Mutating a nanobody against a DUF4177 protein

The target is a DUF4177 domain-containing protein from Fibrobacterota, and the sequence used here may be just one domain of it. The site is a largely helical surface bordered by a loop and parts of the strands. The binder is a nanobody, a single antibody domain with three recognition loops, CDR1 to CDR3. All structures and outcomes here are computed predictions, untested by experiment.

Target sequence: MQKWEYLLIIAEKYGKGIFGHVLPKEASWKVHFVNGENLKNWTDVTLYNYLNKIGEQGWEVTTMTTHTIIRTGSLPVEHMYLTAKRPKP

Starting nanobody: QVQLVESGGGLVQTGGSLRLSCAASGRVSSLFGMGWFRQAPGKEREFVSSINFVGGSTFYANSVKGRFTISRDNAKNTVYLQMNSLKAEDTAVYYCAATDNPSYDWDNPSSYDYWGQGTQVTVSS

Here is the predicted structure of the unmutated complex.
Amino acid sequence: MQKWEYLLIIAEKYGKGIFGHVLPKEASWKVHFVNGENLKNWTDVTLYNYLNKIGEQGWEVTTMTTHTIIRTGSLPVEHMYLTAKRPKP
Amino acid sequence: QVQLVESGGGLVQTGGSLRLSCAASGRVSSLFGMGWFRQAPGKEREFVSSINFVGGSTFYANSVKGRFTISRDNAKNTVYLQMNSLKAEDTAVYYCAATDNPSYDWDNPSSYDYWGQGTQVTVSS
Repeated sequence: MQKWEYLLIIAEKYGKGIFGHVLPKEASWKVHFVNGENLKNWTDVTLYNYLNKIGEQGWEVTTMTTHTIIRTGSLPVEHMYLTAKRPKP
Repeated sequence: QVQLVESGGGLVQTGGSLRLSCAASGRVSSLFGMGWFRQAPGKEREFVSSINFVGGSTFYANSVKGRFTISRDNAKNTVYLQMNSLKAEDTAVYYCAATDNPSYDWDNPSSYDYWGQGTQVTVSS
């Protein structure tokens, strides 16, 4: 009977400006939450590097969706929800 | 699955320097981070420094910032702690720790699953 483990990953599109500007093209996806836990250093954790690292642990991304979060008085924030799975012995 | 071996501890004078090493072996490709904790006699284990293997970010306890530097040699699976300007209050057993938890908390010892045996650092006048 094949069994599976799962990761639930929430990434946020985050940009640091150069010369005091924050441009959408310079933003990158950063991994903010994994299985409901906030990664304290998340702004240093690019989605690309994170996915490659969990790939070394055997995780395969199975779903990926994006959502825009809009709050009064703030710029829109883009979130990406990913699930990954791997075989469990 | 991961074994950690610390080295580089010893006796040093106040103001001196030491370099600790932690060699990781086994399933090292799965590690998300490594760090250093220390424990003085009669005290709780406390965070010293850590390095995240995703992105390479480094973290330091306030008591060691500017004096200690953590670094990693990816080819050797070894993490180093360069300790400069040592003080008497740095005297402790230093433990290397590692984790393969994708959501680990870098300054929380409960987030680390693998621990070395410890190396004694003694700073004397």

Residues are numbered sequentially along each chain, not by an antibody scheme. At the outset, CDR1 lies against the target helix carrying Y50, K53, I54 and Q57. CDR2 meets the target from N41 to K53, and CDR3 reaches from the helix across target residues L7 and V34 to K40. This nanobody is the first working design, and a variant replaces it only if it is predicted to bind better.

The first design makes G55T in CDR2, where the glycine just grazes target D44. With the starting nanobody as the baseline, the mutation lowers predicted affinity. No reliable bound arrangement emerges, so the reason is a guess: the loop may need glycine's small size or backbone freedom.

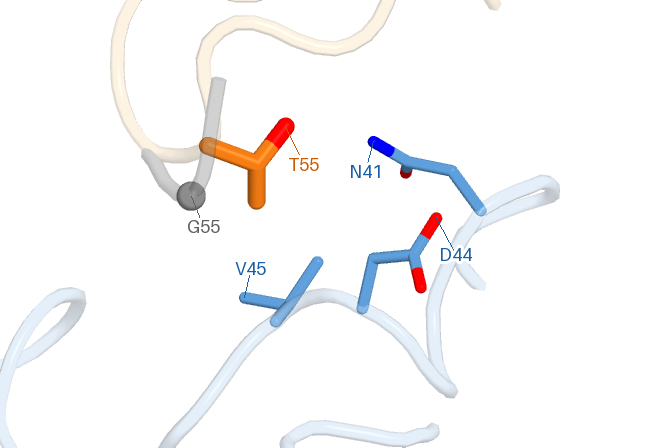
G55T near target N41, D44 and V45, with the old side chain in gray, the new one in orange and target residues in blue. The close-ups each come from a single predicted structure, whose polar contacts are dashed; the description keeps to bonds found in a majority of the models.

S30W replaces a CDR1 serine whose backbone hydrogen bonds to target Q57. Introduced into this binder, it is a predicted improvement for binding, and it joins the working design. The backbone bond survives, and the tryptophan rests against target Q57 and R86. Its broad ring probably covers surface that serine cannot reach.

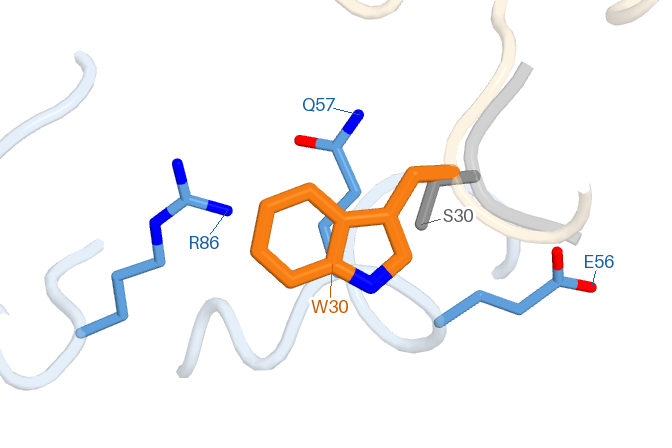
S30W with target E56, Q57 and R86.

Nearby, F32S replaces a phenylalanine nestled among target Y50, K53, I54 and Q57. After this mutation, computed affinity is much lower. The complex has no dependable structure, and a small polar serine likely leaves this partly hydrophobic patch uncovered.

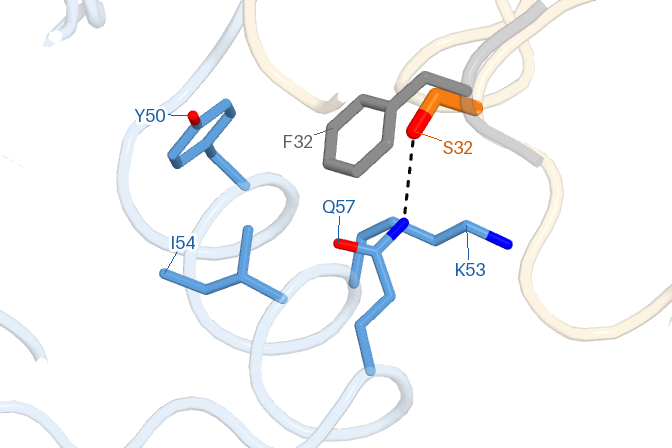
F32S with target Y50, K53, I54 and Q57.

In CDR3, S103K lengthens a serine that touches target V34. The predicted consequence for complex formation is essentially nil, so the serine stays. Lysine keeps the V34 contact and forms a salt bridge with target E37, but binder W30 loses touch with target R86. The gain and loss may cancel, or an exposed salt bridge may simply be worth little.

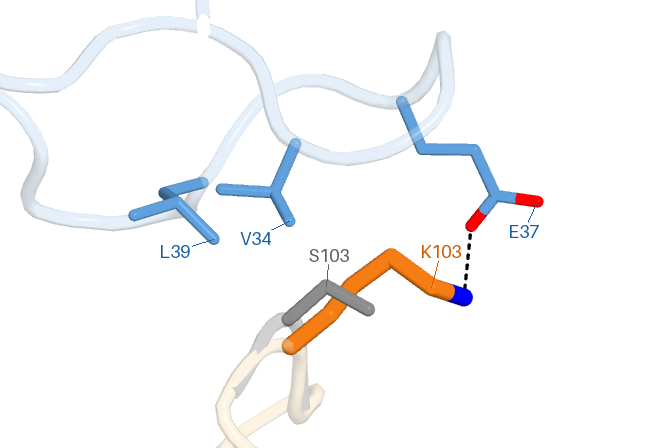
S103K beside target V34, E37 and L39.

F32H puts a different ring where phenylalanine meets target Y50, K53, I54 and Q57. Relative to the working design, it lowers modelled affinity. Histidine leans on K53 and hydrogen bonds to Q57, but gives up Y50 and I54. The polar bond apparently does not repay the lost hydrophobic packing.

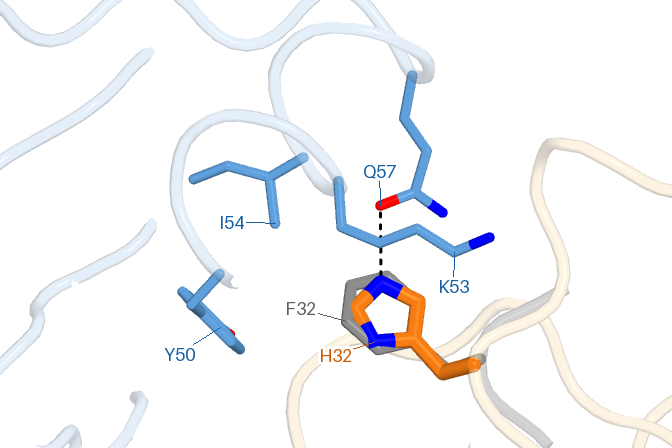
F32H among target Y50, K53, I54 and Q57.

S103P swaps the serine beside target V34 for proline. In this binder, it is a large predicted setback, with no convincing placement on the target. Proline restricts the backbone and removes an amide hydrogen, and directly after binder P102 it may distort CDR3.

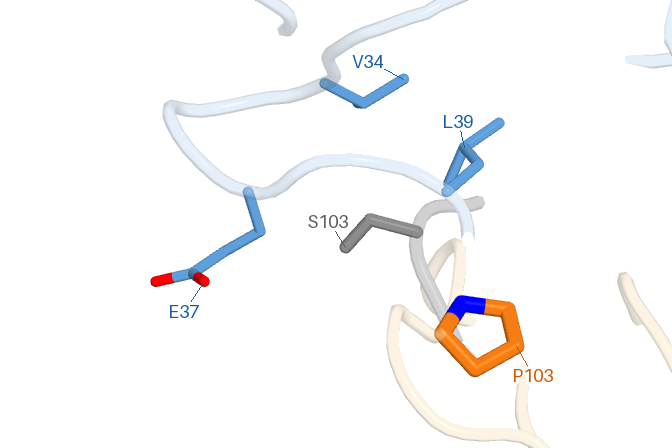
S103P beside target V34, E37 and L39.

N52D gives a negative charge to a CDR2 position that has no consistent contact with the target. After the mutation, predicted affinity is higher, and D52 joins W30 in the working design. The aspartate only brushes target N41 and V45, too lightly to explain the gain. Loop shape or longer-range electrostatics could be involved.

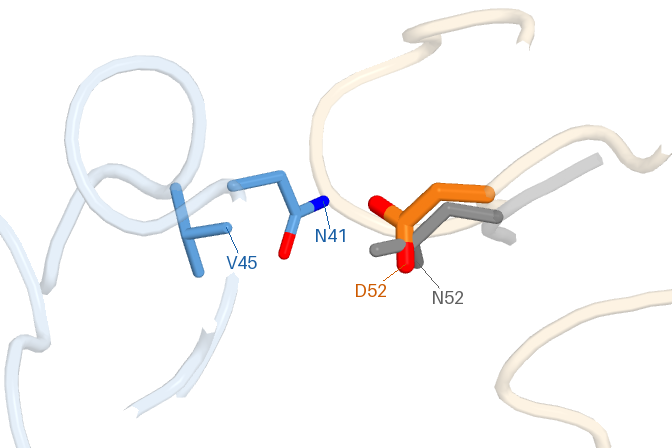
N52D near target N41 and V45.

L31V shortens a CDR1 residue whose backbone hydrogen bonds to target K53. It makes no real difference to modelled complex formation, and the leucine is retained. Valine forms the same bond, which suggests that either side chain can support this main-chain contact.

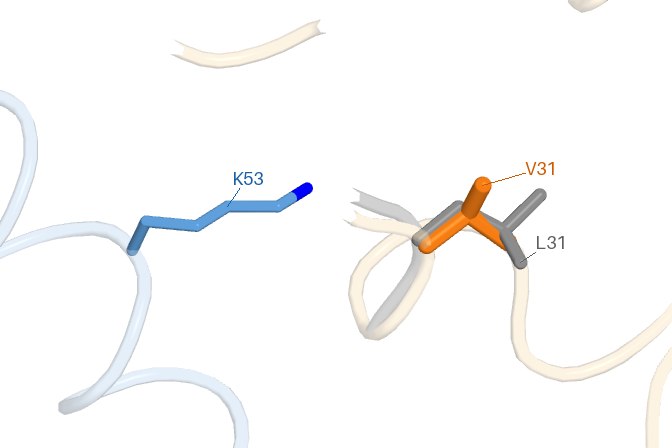
L31V next to target K53.

The next design combines S29R, S57I and F59Y. The original residues supply, respectively, a backbone hydrogen bond to target K53, a hydrogen bond to target D44 and packing against target N41. Compared with the working design, the combination sharply lowers predicted affinity and leaves the binding geometry unresolved. Arginine may repel K53, and isoleucine has no hydroxyl to offer D44, but neither effect is isolated.

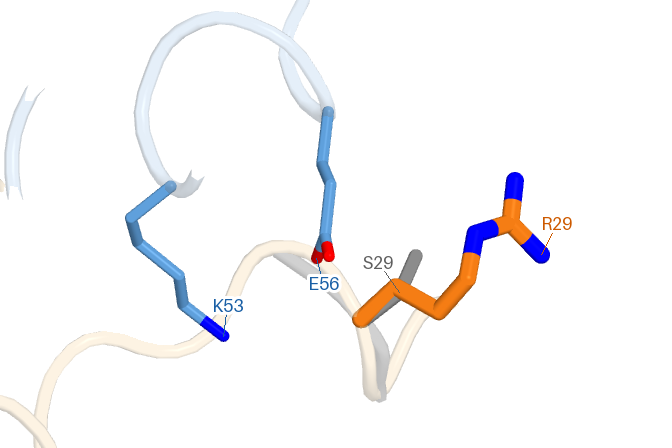
S29R near target K53 and E56, with the variant overlaid on the earlier design's pose.

G55L, P102V and D105G also come together. Binder G55 skims target D44, P102 rests on target L7 while its backbone bonds to target Y50, and D105 lies against target K40 in a salt bridge. The set is a major setback for computed binding, and no trustworthy complex appears. Crowding in CDR2, a looser CDR3 and the lost charge are all plausible contributors.

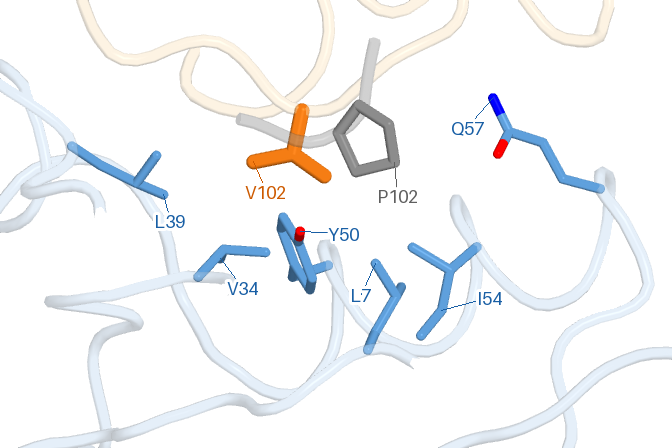
P102V, superimposed on the earlier design's pose, with target L7, V34, L39, Y50, I54 and Q57.

F32L removes the ring that, in the current working design, contacts target Y50, K53 and I54. Afterward, expected affinity is about the same, and F32 stays. Leucine makes only glancing contact with target K53 and Q57. Binder S29 and L31 lose their backbone bonds to K53, binder R72 brings a like charge near it, and binder S103 gains contact with target E37. These shifts do not readily explain a tie, though leucine may preserve a hydrophobic character that serine and histidine lack.

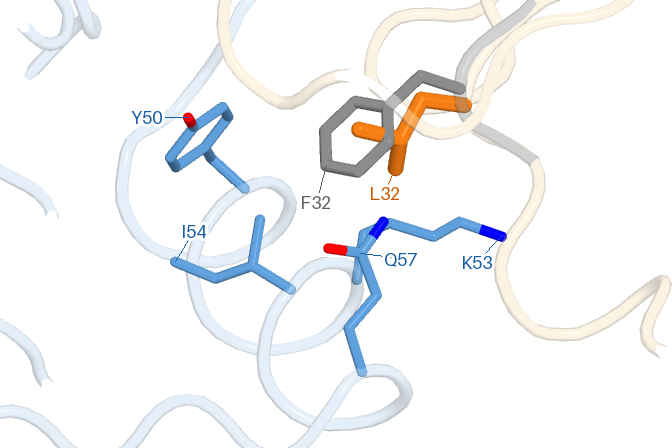
F32L with target Y50, K53, I54 and Q57.

Another design carries W30L, D100E and S103D. Binder W30 and D100 both bond to target Q57 through their backbones, W30 also lies against Q57 and bonds to the backbone of target E56, and S103 touches target V34. The predicted consequence for complex formation is a heavy loss, with no credible bound structure. Losing the tryptophan ring or placing an acid near target E37 could be responsible, but the mutations cannot be separated.

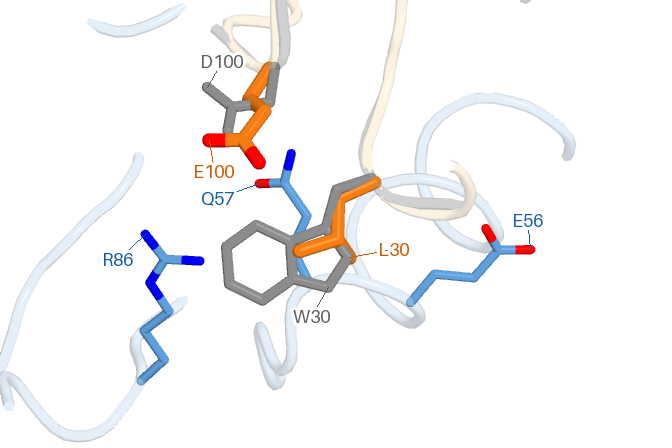
W30L and D100E, laid onto the earlier design's pose, with target E56, Q57 and R86.

V54M alters a CDR2 valine seated among target V45, N49, Y50 and K53. With the working design as the baseline, it greatly lowers predicted affinity. Methionine loses N49 while keeping the other neighbours. A long, flexible chain probably fits this spot less snugly than compact valine.

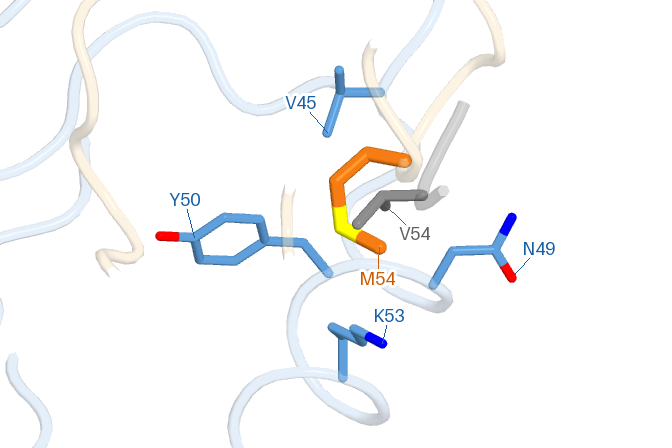
V54M among target V45, N49, Y50 and K53.

L31H, D100T and S103R change, in that order, the residues whose backbones bond to target K53 and Q57 and the serine touching target V34. Introduced together, they are a severe setback for modelled binding. The nanobody's placement is too uncertain to read contacts from, and no single mutation can be blamed.

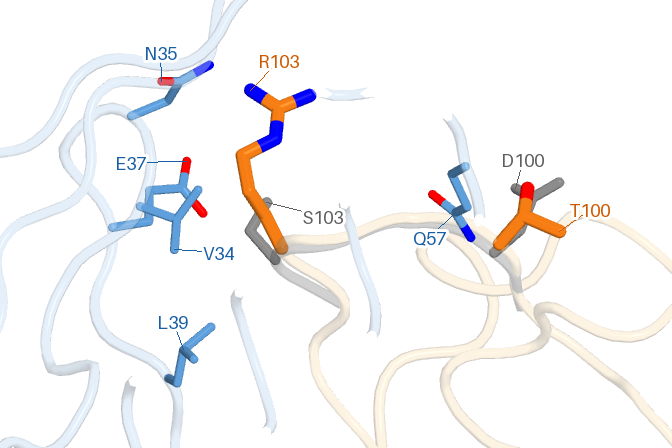
S103R and D100T with target V34, N35, E37, L39 and Q57.

V54L adds just one carbon to the valine lodged against target V45, N49, Y50 and K53. After this mutation, computed affinity is far lower. This time the missing contact is V45. Leucine and methionine are both hydrophobic, so the preference seems to be for valine's short, beta-branched shape.

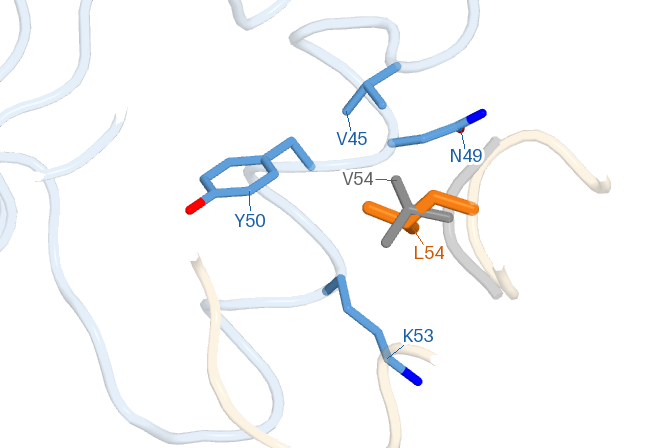
V54L among target V45, N49, Y50 and K53.

F32Y, S57D and D107E span all three loops. Binder F32 sits against target Y50, K53 and I54, S57 hydrogen bonds to target D44, and D107 forms a salt bridge with target K40. The result for predicted complex formation is a large loss, without a well-defined binding mode. Repulsion between the new D57 and target D44 is one candidate, though tyrosine's hydroxyl or glutamate's length may also matter.

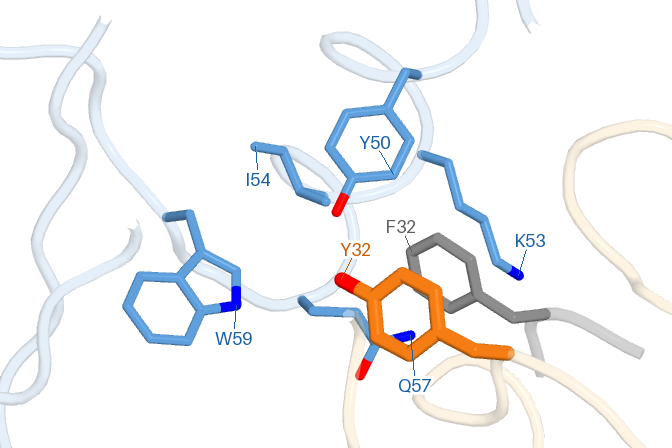
F32Y with target Y50, K53, I54, Q57 and W59.

S29Y enlarges a CDR1 serine whose backbone bonds to target K53. Against the working design, it lowers expected affinity. Tyrosine keeps that bond but adds no packing, while binder D105 stops lying against target K40. The extra bulk may nudge the nanobody's seating.

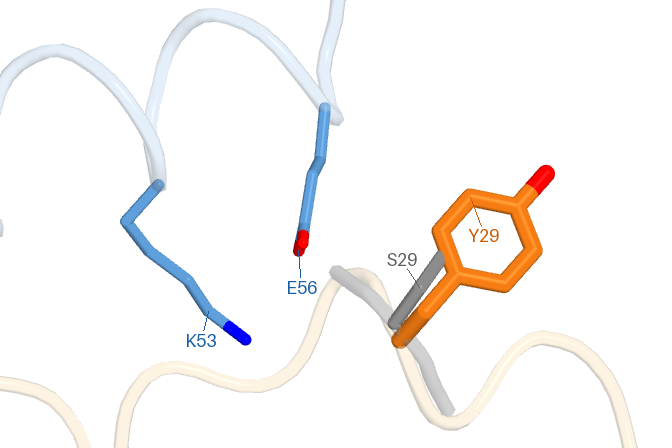
S29Y near target K53 and E56.

G55D, S57H and D107Q replace the glycine grazing target D44, the serine bonded to it and the aspartate paired with target K40. In this binder, they are a large predicted setback, and no reliable complex is found. An acid beside D44, a bulkier residue at binder position 57 and the lost charge opposite K40 could each contribute.

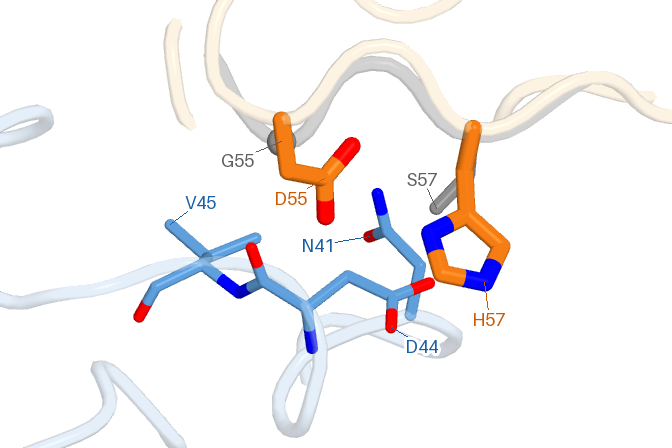
S57H and G55D, overlaid on the earlier design's pose, with target N41, D44 and V45.

N101S, S103R and N108D all fall in CDR3. Neither asparagine has a lasting target contact, and the serine touches target V34. After these mutations, predicted affinity is higher, and all three are kept. Binder S101 and D108 still make no steady contact, while R103 lies along target V34, E37 and L39, forms a salt bridge with E37 and hydrogen bonds to the backbone of target N38. Arginine is the tempting explanation, but it is never tried alone and also appears in a much poorer combination. Its companions may help by shaping the loop.

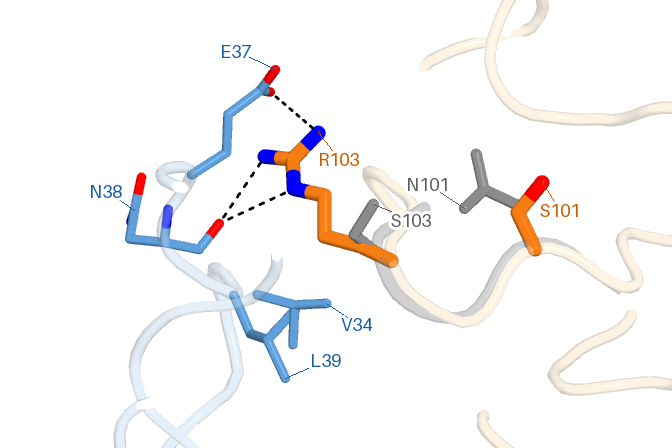
S103R and N101S with target V34, E37, N38 and L39.

This design is the best overall, carrying S30W, N52D, N101S, S103R and N108D. It is predicted to bind far better than the starting nanobody, with moderate confidence in the modelled interface.

Final nanobody: QVQLVESGGGLVQTGGSLRLSCAASGRVSWLFGMGWFRQAPGKEREFVSSIDFVGGSTFYANSVKGRFTISRDNAKNTVYLQMNSLKAEDTAVYYCAATDSPRYDWDDPSSYDYWGQGTQVTVSS

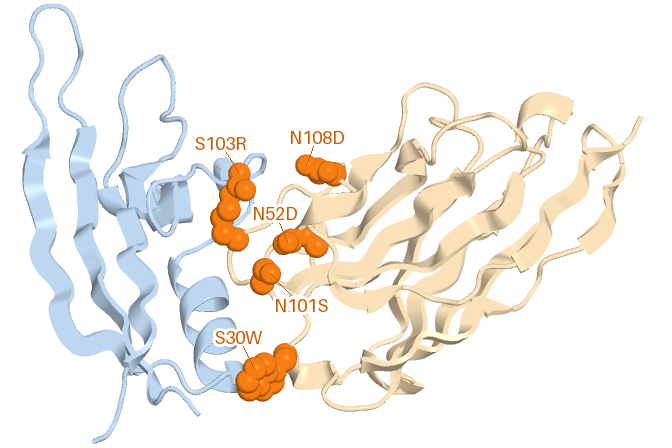
The whole final complex, with the target in pale blue, the binder in pale orange and side chains that differ from the start as orange spheres.

Against this target, the predictions favor well-fitted hydrophobic cover for the helical surface. That means a compact valine at binder position 54, phenylalanine at 32 with leucine tolerated, and a broad tryptophan at 30 beside target Q57 and R86. The backbones of binder residues 29 to 31 and 100 add hydrogen bonds to target K53 and Q57, and binder P102 meets target L7 and Y50.

Around that core, the favored design keeps serine 57 opposite target D44, phenylalanine 59 against target N41, and aspartates 105 and 107 by target K40. Aspartate is preferred at binder position 52, and arginine at 103 suits the area around target E37, at least alongside S101 and D108. The predictions argue against polar residues at binder position 32, longer chains at 54, proline at 103, tyrosine at 29 and replacing glycine 55. Every combination that alters S57, D100, D105 or D107 also fares poorly, although their individual roles remain unresolved.